Scientist: The target is the crossover junction endodeoxyribonuclease RuvC from Deferribacterales, or a domain of it: MGVDPGLNCTGIGIVQVWPGKVEYVAHEVVRTDSKDPLPVRLGVICGGIRSALAEYKPSCSAVEDVFYSVNVKSAMLLGQTRGAIIATLLAGDIEVREFTALQIKKAVVGYGKADKQQVKKMVEVLLGRKMGNVPLDVTDALACGICLGFNLTGRLAF

The starting design is a 63-residue minibinder: QKSPAEERRENIERLNRWYAVMFQYIGEELEKERGNGEAYREILADLANVERRFRAFLRAAAQ

Co-folded model of the target and the binder:
Amino acid sequence: MGVDPGLNCTGIGIVQVWPGKVEYVAHEVVRTDSKDPLPVRLGVICGGIRSALAEYKPSCSAVEDVFYSVNVKSAMLLGQTRGAIIATLLAGDIEVREFTALQIKKAVVGYGKADKQQVKKMVEVLLGRKMGNVPLDVTDALACGICLGFNLTGRLAF
Amino acid sequence: QKSPAEERRENIERLNRWYAVMFQYIGEELEKERGNGEAYREILADLANVERRFRAFLRAAAQ
């Protein structure tokens, strides 16, 4: 399971990876209302994570490791969101790994400065599936899960 | 619905497409960074890693 944290929109991507094969399993989008208090929004996100864990029972999880922006408040909120997600995954007795955007992009696109549309294209090609108008948070989460799977199944660490 | 042989063939076709698009994107970035020595060398290292990874992944897919 790969997770793309976002207070407004959190992407969840489930893939299965074997040596020489990548398979799409599922994706989820968890949206929150910006008018709700932070604890309520975090509760919605963590509820979405618990639901995905219960339904798909992944063997491992990955969360994108994000770099702080110049906006201190946005960086703090994203940090709180990531922390809540990681704690929820650990409470579900699942291993949690973290990958930088650079690591994920190198794994999926082949170089670290790929843009989000290139990530989406490569996720679609690799999974043999058009994602249509899904939020880019979903394709980022699937890319995170693919990166995790490549790390677990081989010596293709980036 | 699909036979194991059909699934393996389709998987190899997807991996070949994945590889071709990766080279296209890396090639485009190499042209953008022409004359930027540090960035250019970094992209060349990425290209070498892509070739190594694809070869290993394709061998596993063929088994």

How does it sit?

Colleague: Every structure and binding outcome here is computed, not measured. On binder helix 1, Trp18, Met22 and Tyr25 cover a hydrophobic patch around target Val109, Met122 and Leu126. On helix 2, Asp46 and Arg53 make polar contacts around target Lys106. Both helices meet the target loop carrying Gly110 and Tyr111.

Scientist: Binder Tyr25 rests against target Val109, Gln118 and Met122. If Tyr25Trp were the only mutation, would binding remain the same?

Colleague: No, it is predicted to increase, making this the running best. Tryptophan keeps those partners and adds target Lys121, probably because its larger ring covers more of the helix.

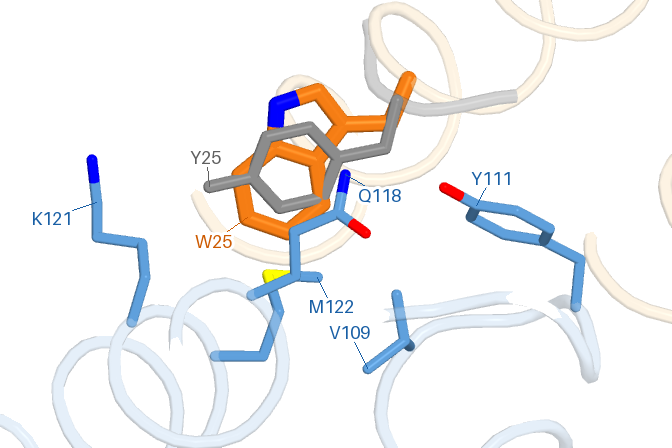
Tyr25Trp, with the old side chain gray, the new one orange, and target Val109, Tyr111, Gln118, Lys121 and Met122 blue. Throughout, dashed lines are the polar contacts of just the one model drawn; the description keeps to bonds found in a majority of the models.

Scientist: Binder Arg17 grazes target Val125, and Tyr19 has no lasting contact. Could Arg17Glu with Tyr19Phe cost some grip?

Colleague: No, the predicted grip tightens, and both are kept. Glu17 settles against target Val125, while Phe19 stays uninvolved. Removing a positive charge near target Lys121 may help, but neither mutation is tested alone.

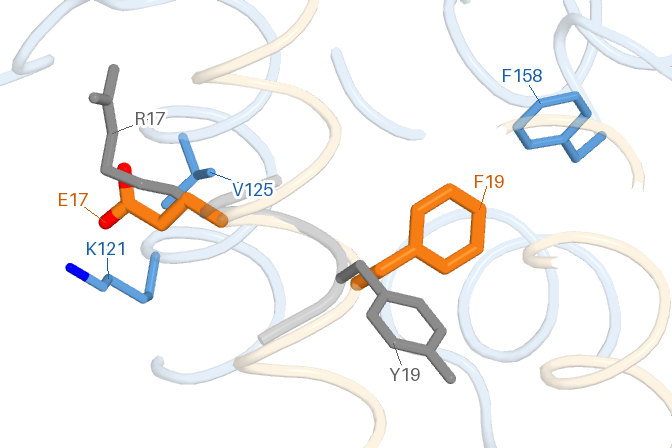
Arg17Glu and Tyr19Phe, with target Lys121, Val125 and Phe158.

Scientist: Binder Phe54, on helix 2, makes no consistent target contact. Verdict on Phe54Tyr?

Colleague: Beneficial in the prediction, so it carries forward. Tyrosine makes none either, so the contacts don't explain the gain.

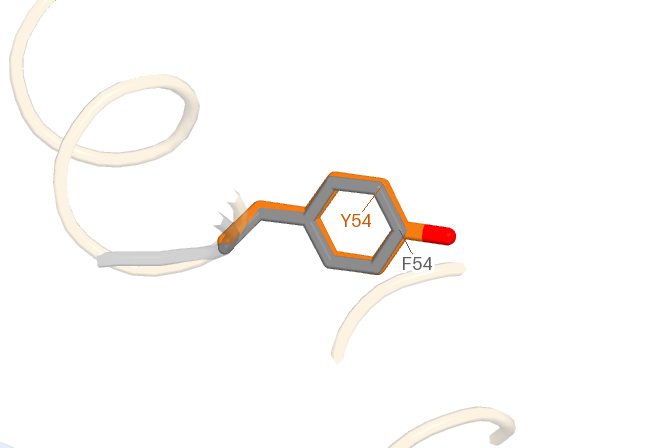
Phe54Tyr, with no target residue near enough to draw.

Scientist: Binder Leu15 touches target Gly20 and Phe158, while Asp46 meets target Tyr111 and forms a salt bridge with Lys106. With Leu15Ile and Asp46Glu, would binding remain the same?

Colleague: No, predicted binding falls sharply. Ile15 loses target Phe158, and Glu46 loses the salt bridge. Branching and length may matter even in conservative swaps, though either could be responsible.

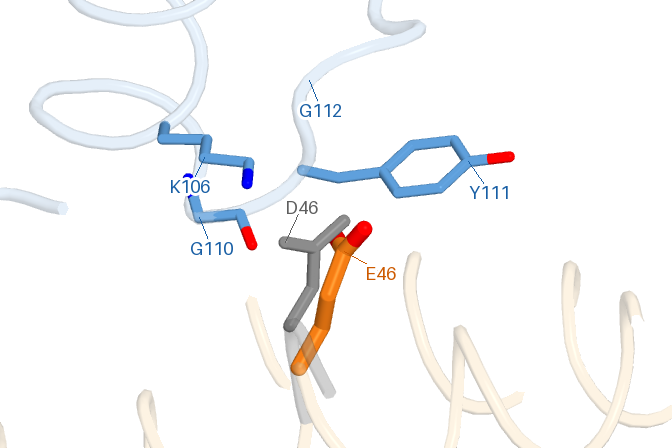
Asp46Glu, with target Lys106, Gly110, Tyr111 and Gly112.

Scientist: Binder Trp25 covers the patch around target Met122, and Ile26 touches target Gly110 and Tyr111. Could Trp25Ser with Ile26Leu weaken the hold?

Colleague: Yes, the modelled hold loosens greatly. Leu26 keeps the same partners, but Ser25 merely brushes target Tyr111. Losing the big ring is the likelier cause, though this step doesn't isolate it.

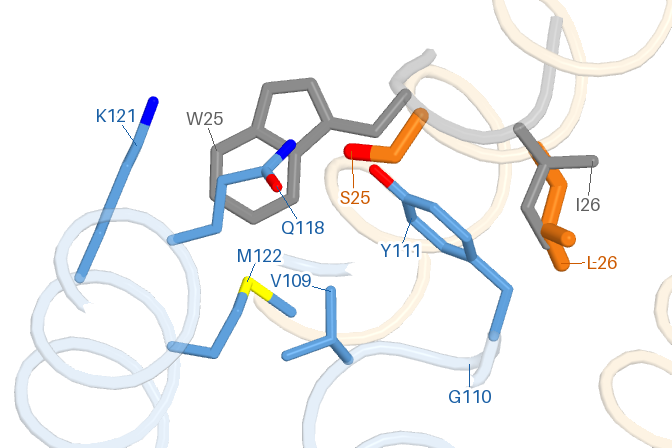
Trp25Ser and Ile26Leu, with target Val109, Gly110, Tyr111 and Met122.

Scientist: Back to binder Leu15, beside target Gly20 and Phe158. Verdict on Leu15Met?

Colleague: Neutral, as predicted binding goes, so leucine stays. Methionine keeps target Gly20 and exchanges Phe158 for Leu126, plausibly an even trade.

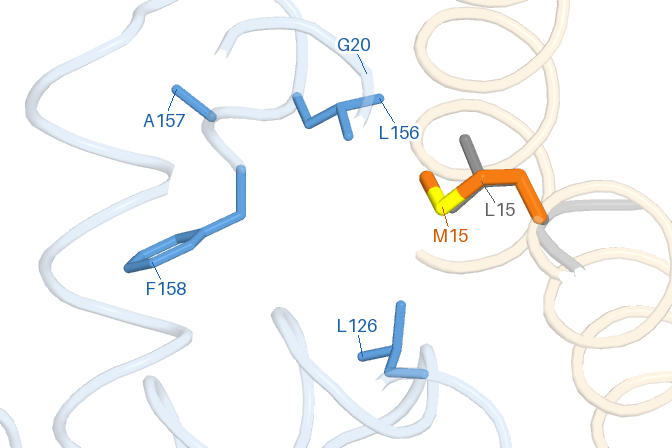
Leu15Met, with target Gly20, Leu126 and Phe158.

Scientist: Binder Asn11 touches target Lys21, and Ile43 has no regular partner. With Asn11Leu and Ile43Leu, would binding be unchanged?

Colleague: No, it is expected to increase, and both join the running best. Leu11 nestles among target Gly20, Lys21, Val22 and Phe158, and Leu43 reaches target Tyr111. Binder Arg14 also gains a salt bridge to target Glu23. Broader nonpolar contact probably helps, but the credit can't be divided.

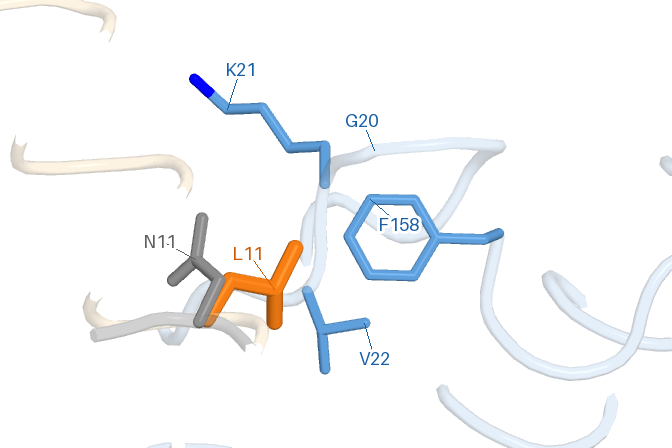
Asn11Leu, with target Gly20, Lys21, Val22 and Phe158.

Scientist: Binder Leu11 now fills that site, while Met22 lies across target Val109, Gly110 and Met122. Could Leu11Ile with Met22Ser cost some grip?

Colleague: Yes, the computed grip loosens. Ile11 retains only target Lys21, and Ser22 trades its packing for a hydrogen bond to the backbone of target Val109. That bond seemingly cannot repay the nonpolar contact lost across the pair.

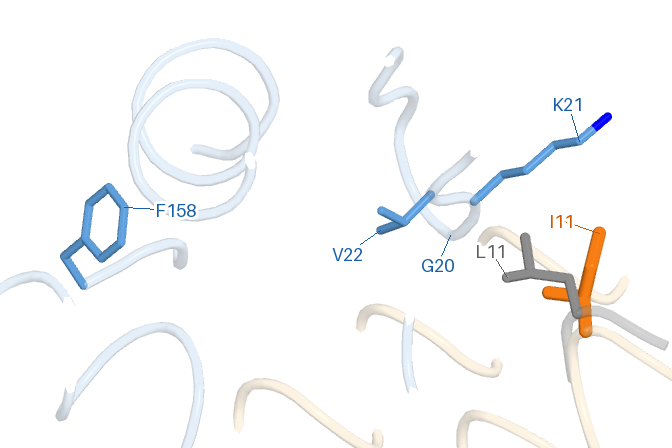
Leu11Ile, with target Gly20, Lys21, Val22 and Phe158.

Scientist: Binder Glu29 leans on target Tyr111. Verdict on Glu29Gln?

Colleague: Strongly detrimental in the prediction, with no reliable placement of the binder. Glutamine is similar in size, so the negative charge may matter, although that contact hardly explains so large a drop.

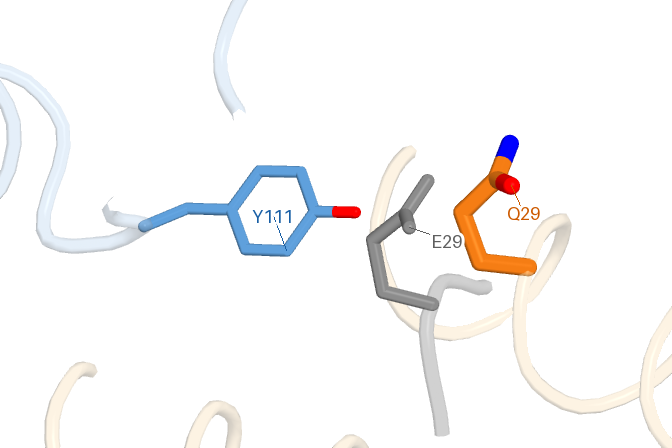
Glu29Gln, with target Tyr111.

Scientist: Binder Glu17 sits against target Val125. If Glu17Tyr were the only difference from the running best, would binding remain the same?

Colleague: No, predicted binding drops steeply, and the bound arrangement becomes uncertain. An acid may suit the neighborhood of target Lys121 better than either a bulky ring or the earlier arginine.

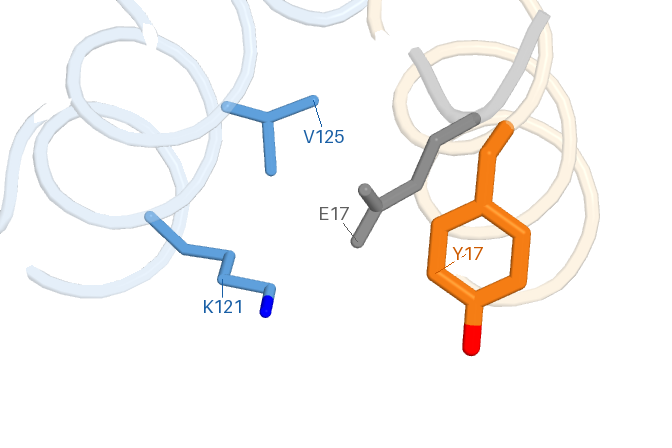
Glu17Tyr laid onto the earlier design's pose, with target Lys121 and Val125.

Scientist: Binder Trp18 hydrogen-bonds to the backbone of target Val108 and presses on Met122, Leu126 and Phe150. Binder Leu11 occupies the site by target Val22. Could Leu11Ala with Trp18Ala loosen the grip?

Colleague: Yes, it loosens in the model. Ala11 touches only target Lys21, and Ala18 only target Leu126. Methyl groups presumably leave both sites underfilled, though their separate costs are unknown.

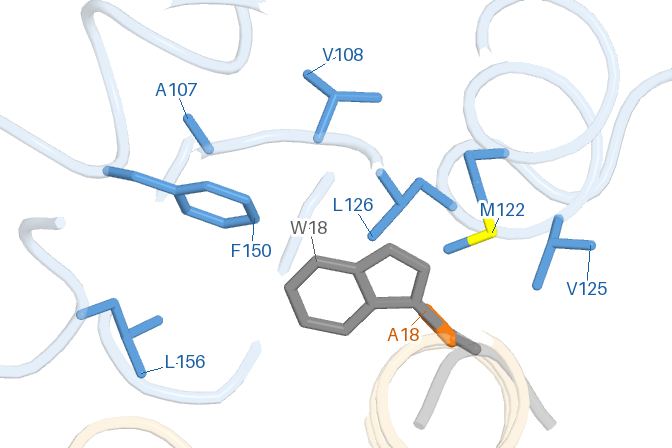
Trp18Ala, with target Val108, Met122, Leu126 and Phe150.

Scientist: Binder Arg14 pairs with target Glu23 and hydrogen-bonds to the backbones of target Val22 and Leu126. Verdict on Arg14Asp?

Colleague: Severely detrimental to predicted binding, leaving no trustworthy model of the complex. Aspartate is probably too short to span that site, cannot donate those bonds, and may repel target Glu23.

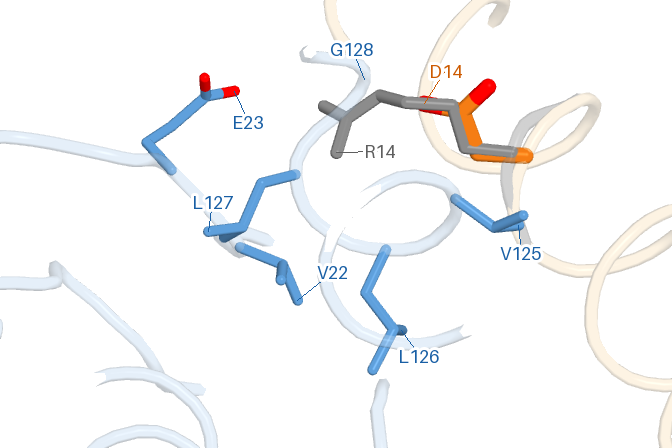
Arg14Asp laid onto the earlier design's pose, with target Val22, Glu23 and Leu126.

Scientist: Binder Arg53 hydrogen-bonds to the backbones of target Lys106 and Ala107, and binder Phe57 touches target Phe158. With Arg53Phe and Phe57Ile, would binding hold steady?

Colleague: No, it is predicted to decrease greatly, and the binder's position is unresolved. Phenylalanine cannot supply arginine's hydrogen bonds, and isoleucine offers no aromatic face. Either loss could contribute.

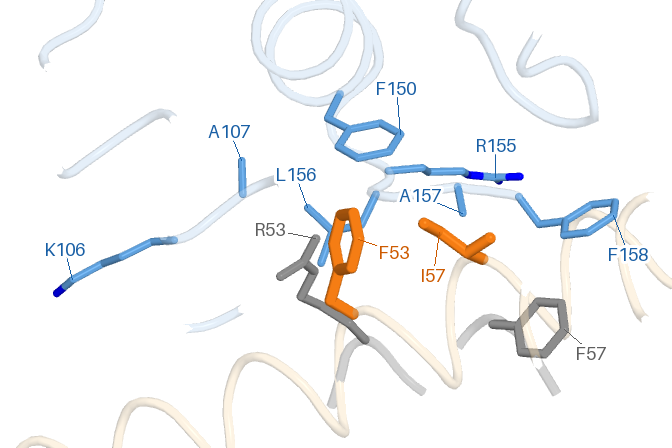
Arg53Phe and Phe57Ile laid onto the earlier design's pose, with target Lys106, Ala107 and Phe158.

Scientist: Binder Trp18 spans target Val108, Met122, Leu126 and Phe150. Could Trp18Val alone cost some grip?

Colleague: Yes, the predicted grip weakens. Valine touches target Met122, Val125 and Leu126, but loses Phe150 and the bond to Val108. This step suggests that tryptophan's reach and ring NH offer something a small hydrophobic group cannot.

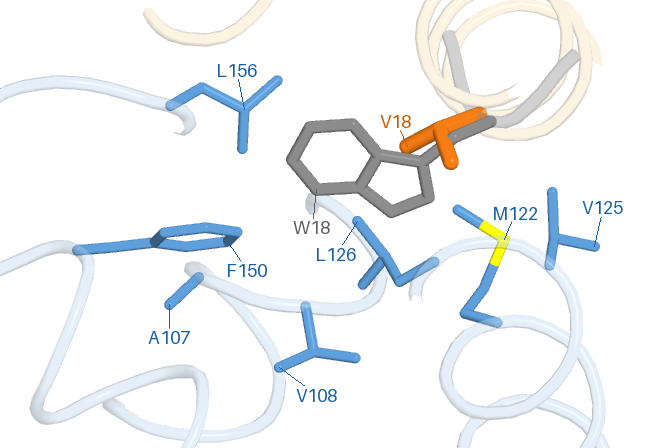
Trp18Val, with target Val108, Met122, Val125, Leu126 and Phe150.

Scientist: Binder Val21 contacts target Met122. Verdict on Val21Leu?

Colleague: Neutral in the prediction, so valine stays. Leucine also reaches target Lys121, suggesting there is room for a larger group but little reward.

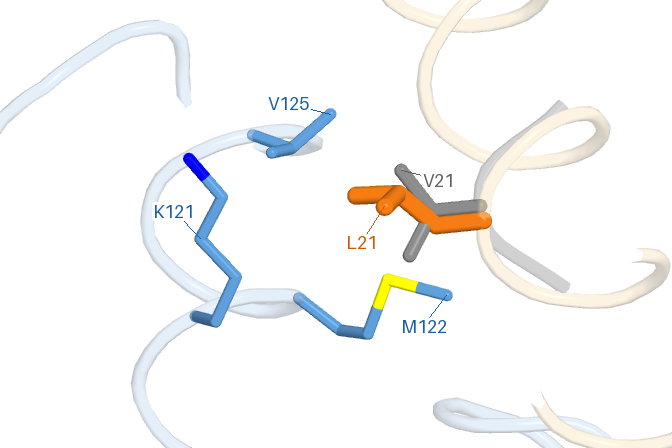
Val21Leu, with target Lys121, Met122 and Val125.

Scientist: Binder Met22 covers target Val109, Gly110 and Met122, and Ile26 meets target Gly110 and Tyr111. With Met22Val and Ile26Gln, would binding remain the same?

Colleague: No, computed binding is far weaker. Val22 only skims those partners, while Gln26 replaces its packing with a hydrogen bond to the backbone of target Gly110. Together they probably leave this surface poorly covered.

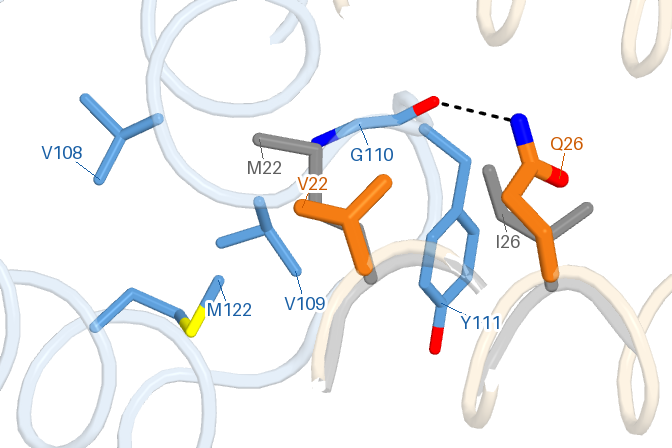
Met22Val and Ile26Gln, with target Val109, Gly110, Tyr111 and Met122.

Scientist: With binder Met22 on that same nonpolar patch, could Met22Lys weaken the hold?

Colleague: Yes, the predicted hold slackens. Lysine still touches target Val109 and Met122, and bonds to the backbones of Ala107 and Val108. However, binder Arg53 loses its own backbone bonds. The new charge may compete with that arginine and be costly to bury.

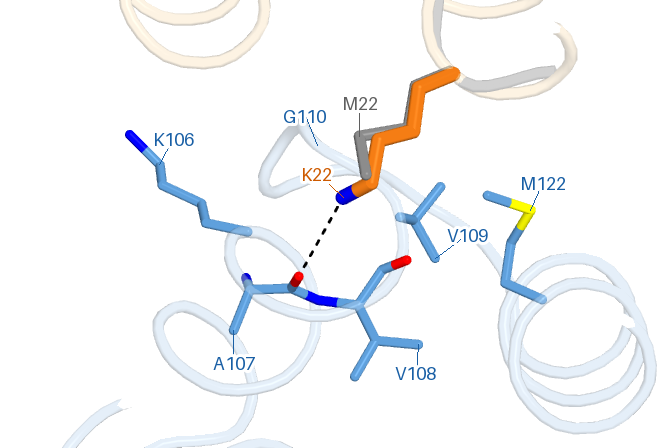
Met22Lys, with target Lys106, Ala107, Val108, Val109 and Met122.

Scientist: Which design ranks best overall?

Colleague: The one carrying Asn11Leu, Arg17Glu, Tyr19Phe, Tyr25Trp, Ile43Leu and Phe54Tyr. Its predicted binding is far better than the starting design's, and its interface is modelled with confidence. Its sequence is: QKSPAEERRELIERLNEWFAVMFQWIGEELEKERGNGEAYRELLADLANVERRYRAFLRAAAQ

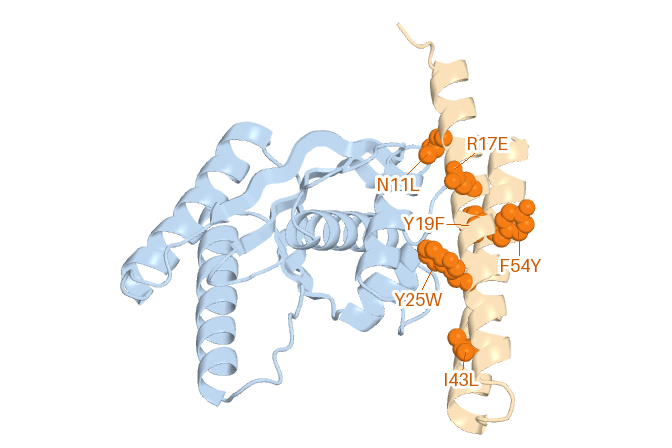
The final complex, with the target pale blue, the binder pale orange, and side chains that differ from the start as orange spheres.

Scientist: What does this target want from a binder?

Colleague: The predictions favor large hydrophobic side chains along binder helix 1. Trp18, Met22 and Trp25 surround target Met122, Leu11 fills the site by target Val22, and Ile26 covers the target loop at Gly110. Around that core they favor binder Arg14 facing target Glu23, and glutamates at binder positions 17 and 29. On helix 2, they favor Asp46 paired with target Lys106, Arg53 bonding to the target backbone, and Phe57 against target Phe158. The evidence for binder positions 11, 26, 46, 53 and 57 comes only from paired mutations.

Binder position 15 tolerates methionine, and 21 tolerates leucine. The predictions argue against shrinking the core side chains, trading their packing for polar contacts, or removing the surrounding charges, even through a swap as mild as glutamate to glutamine.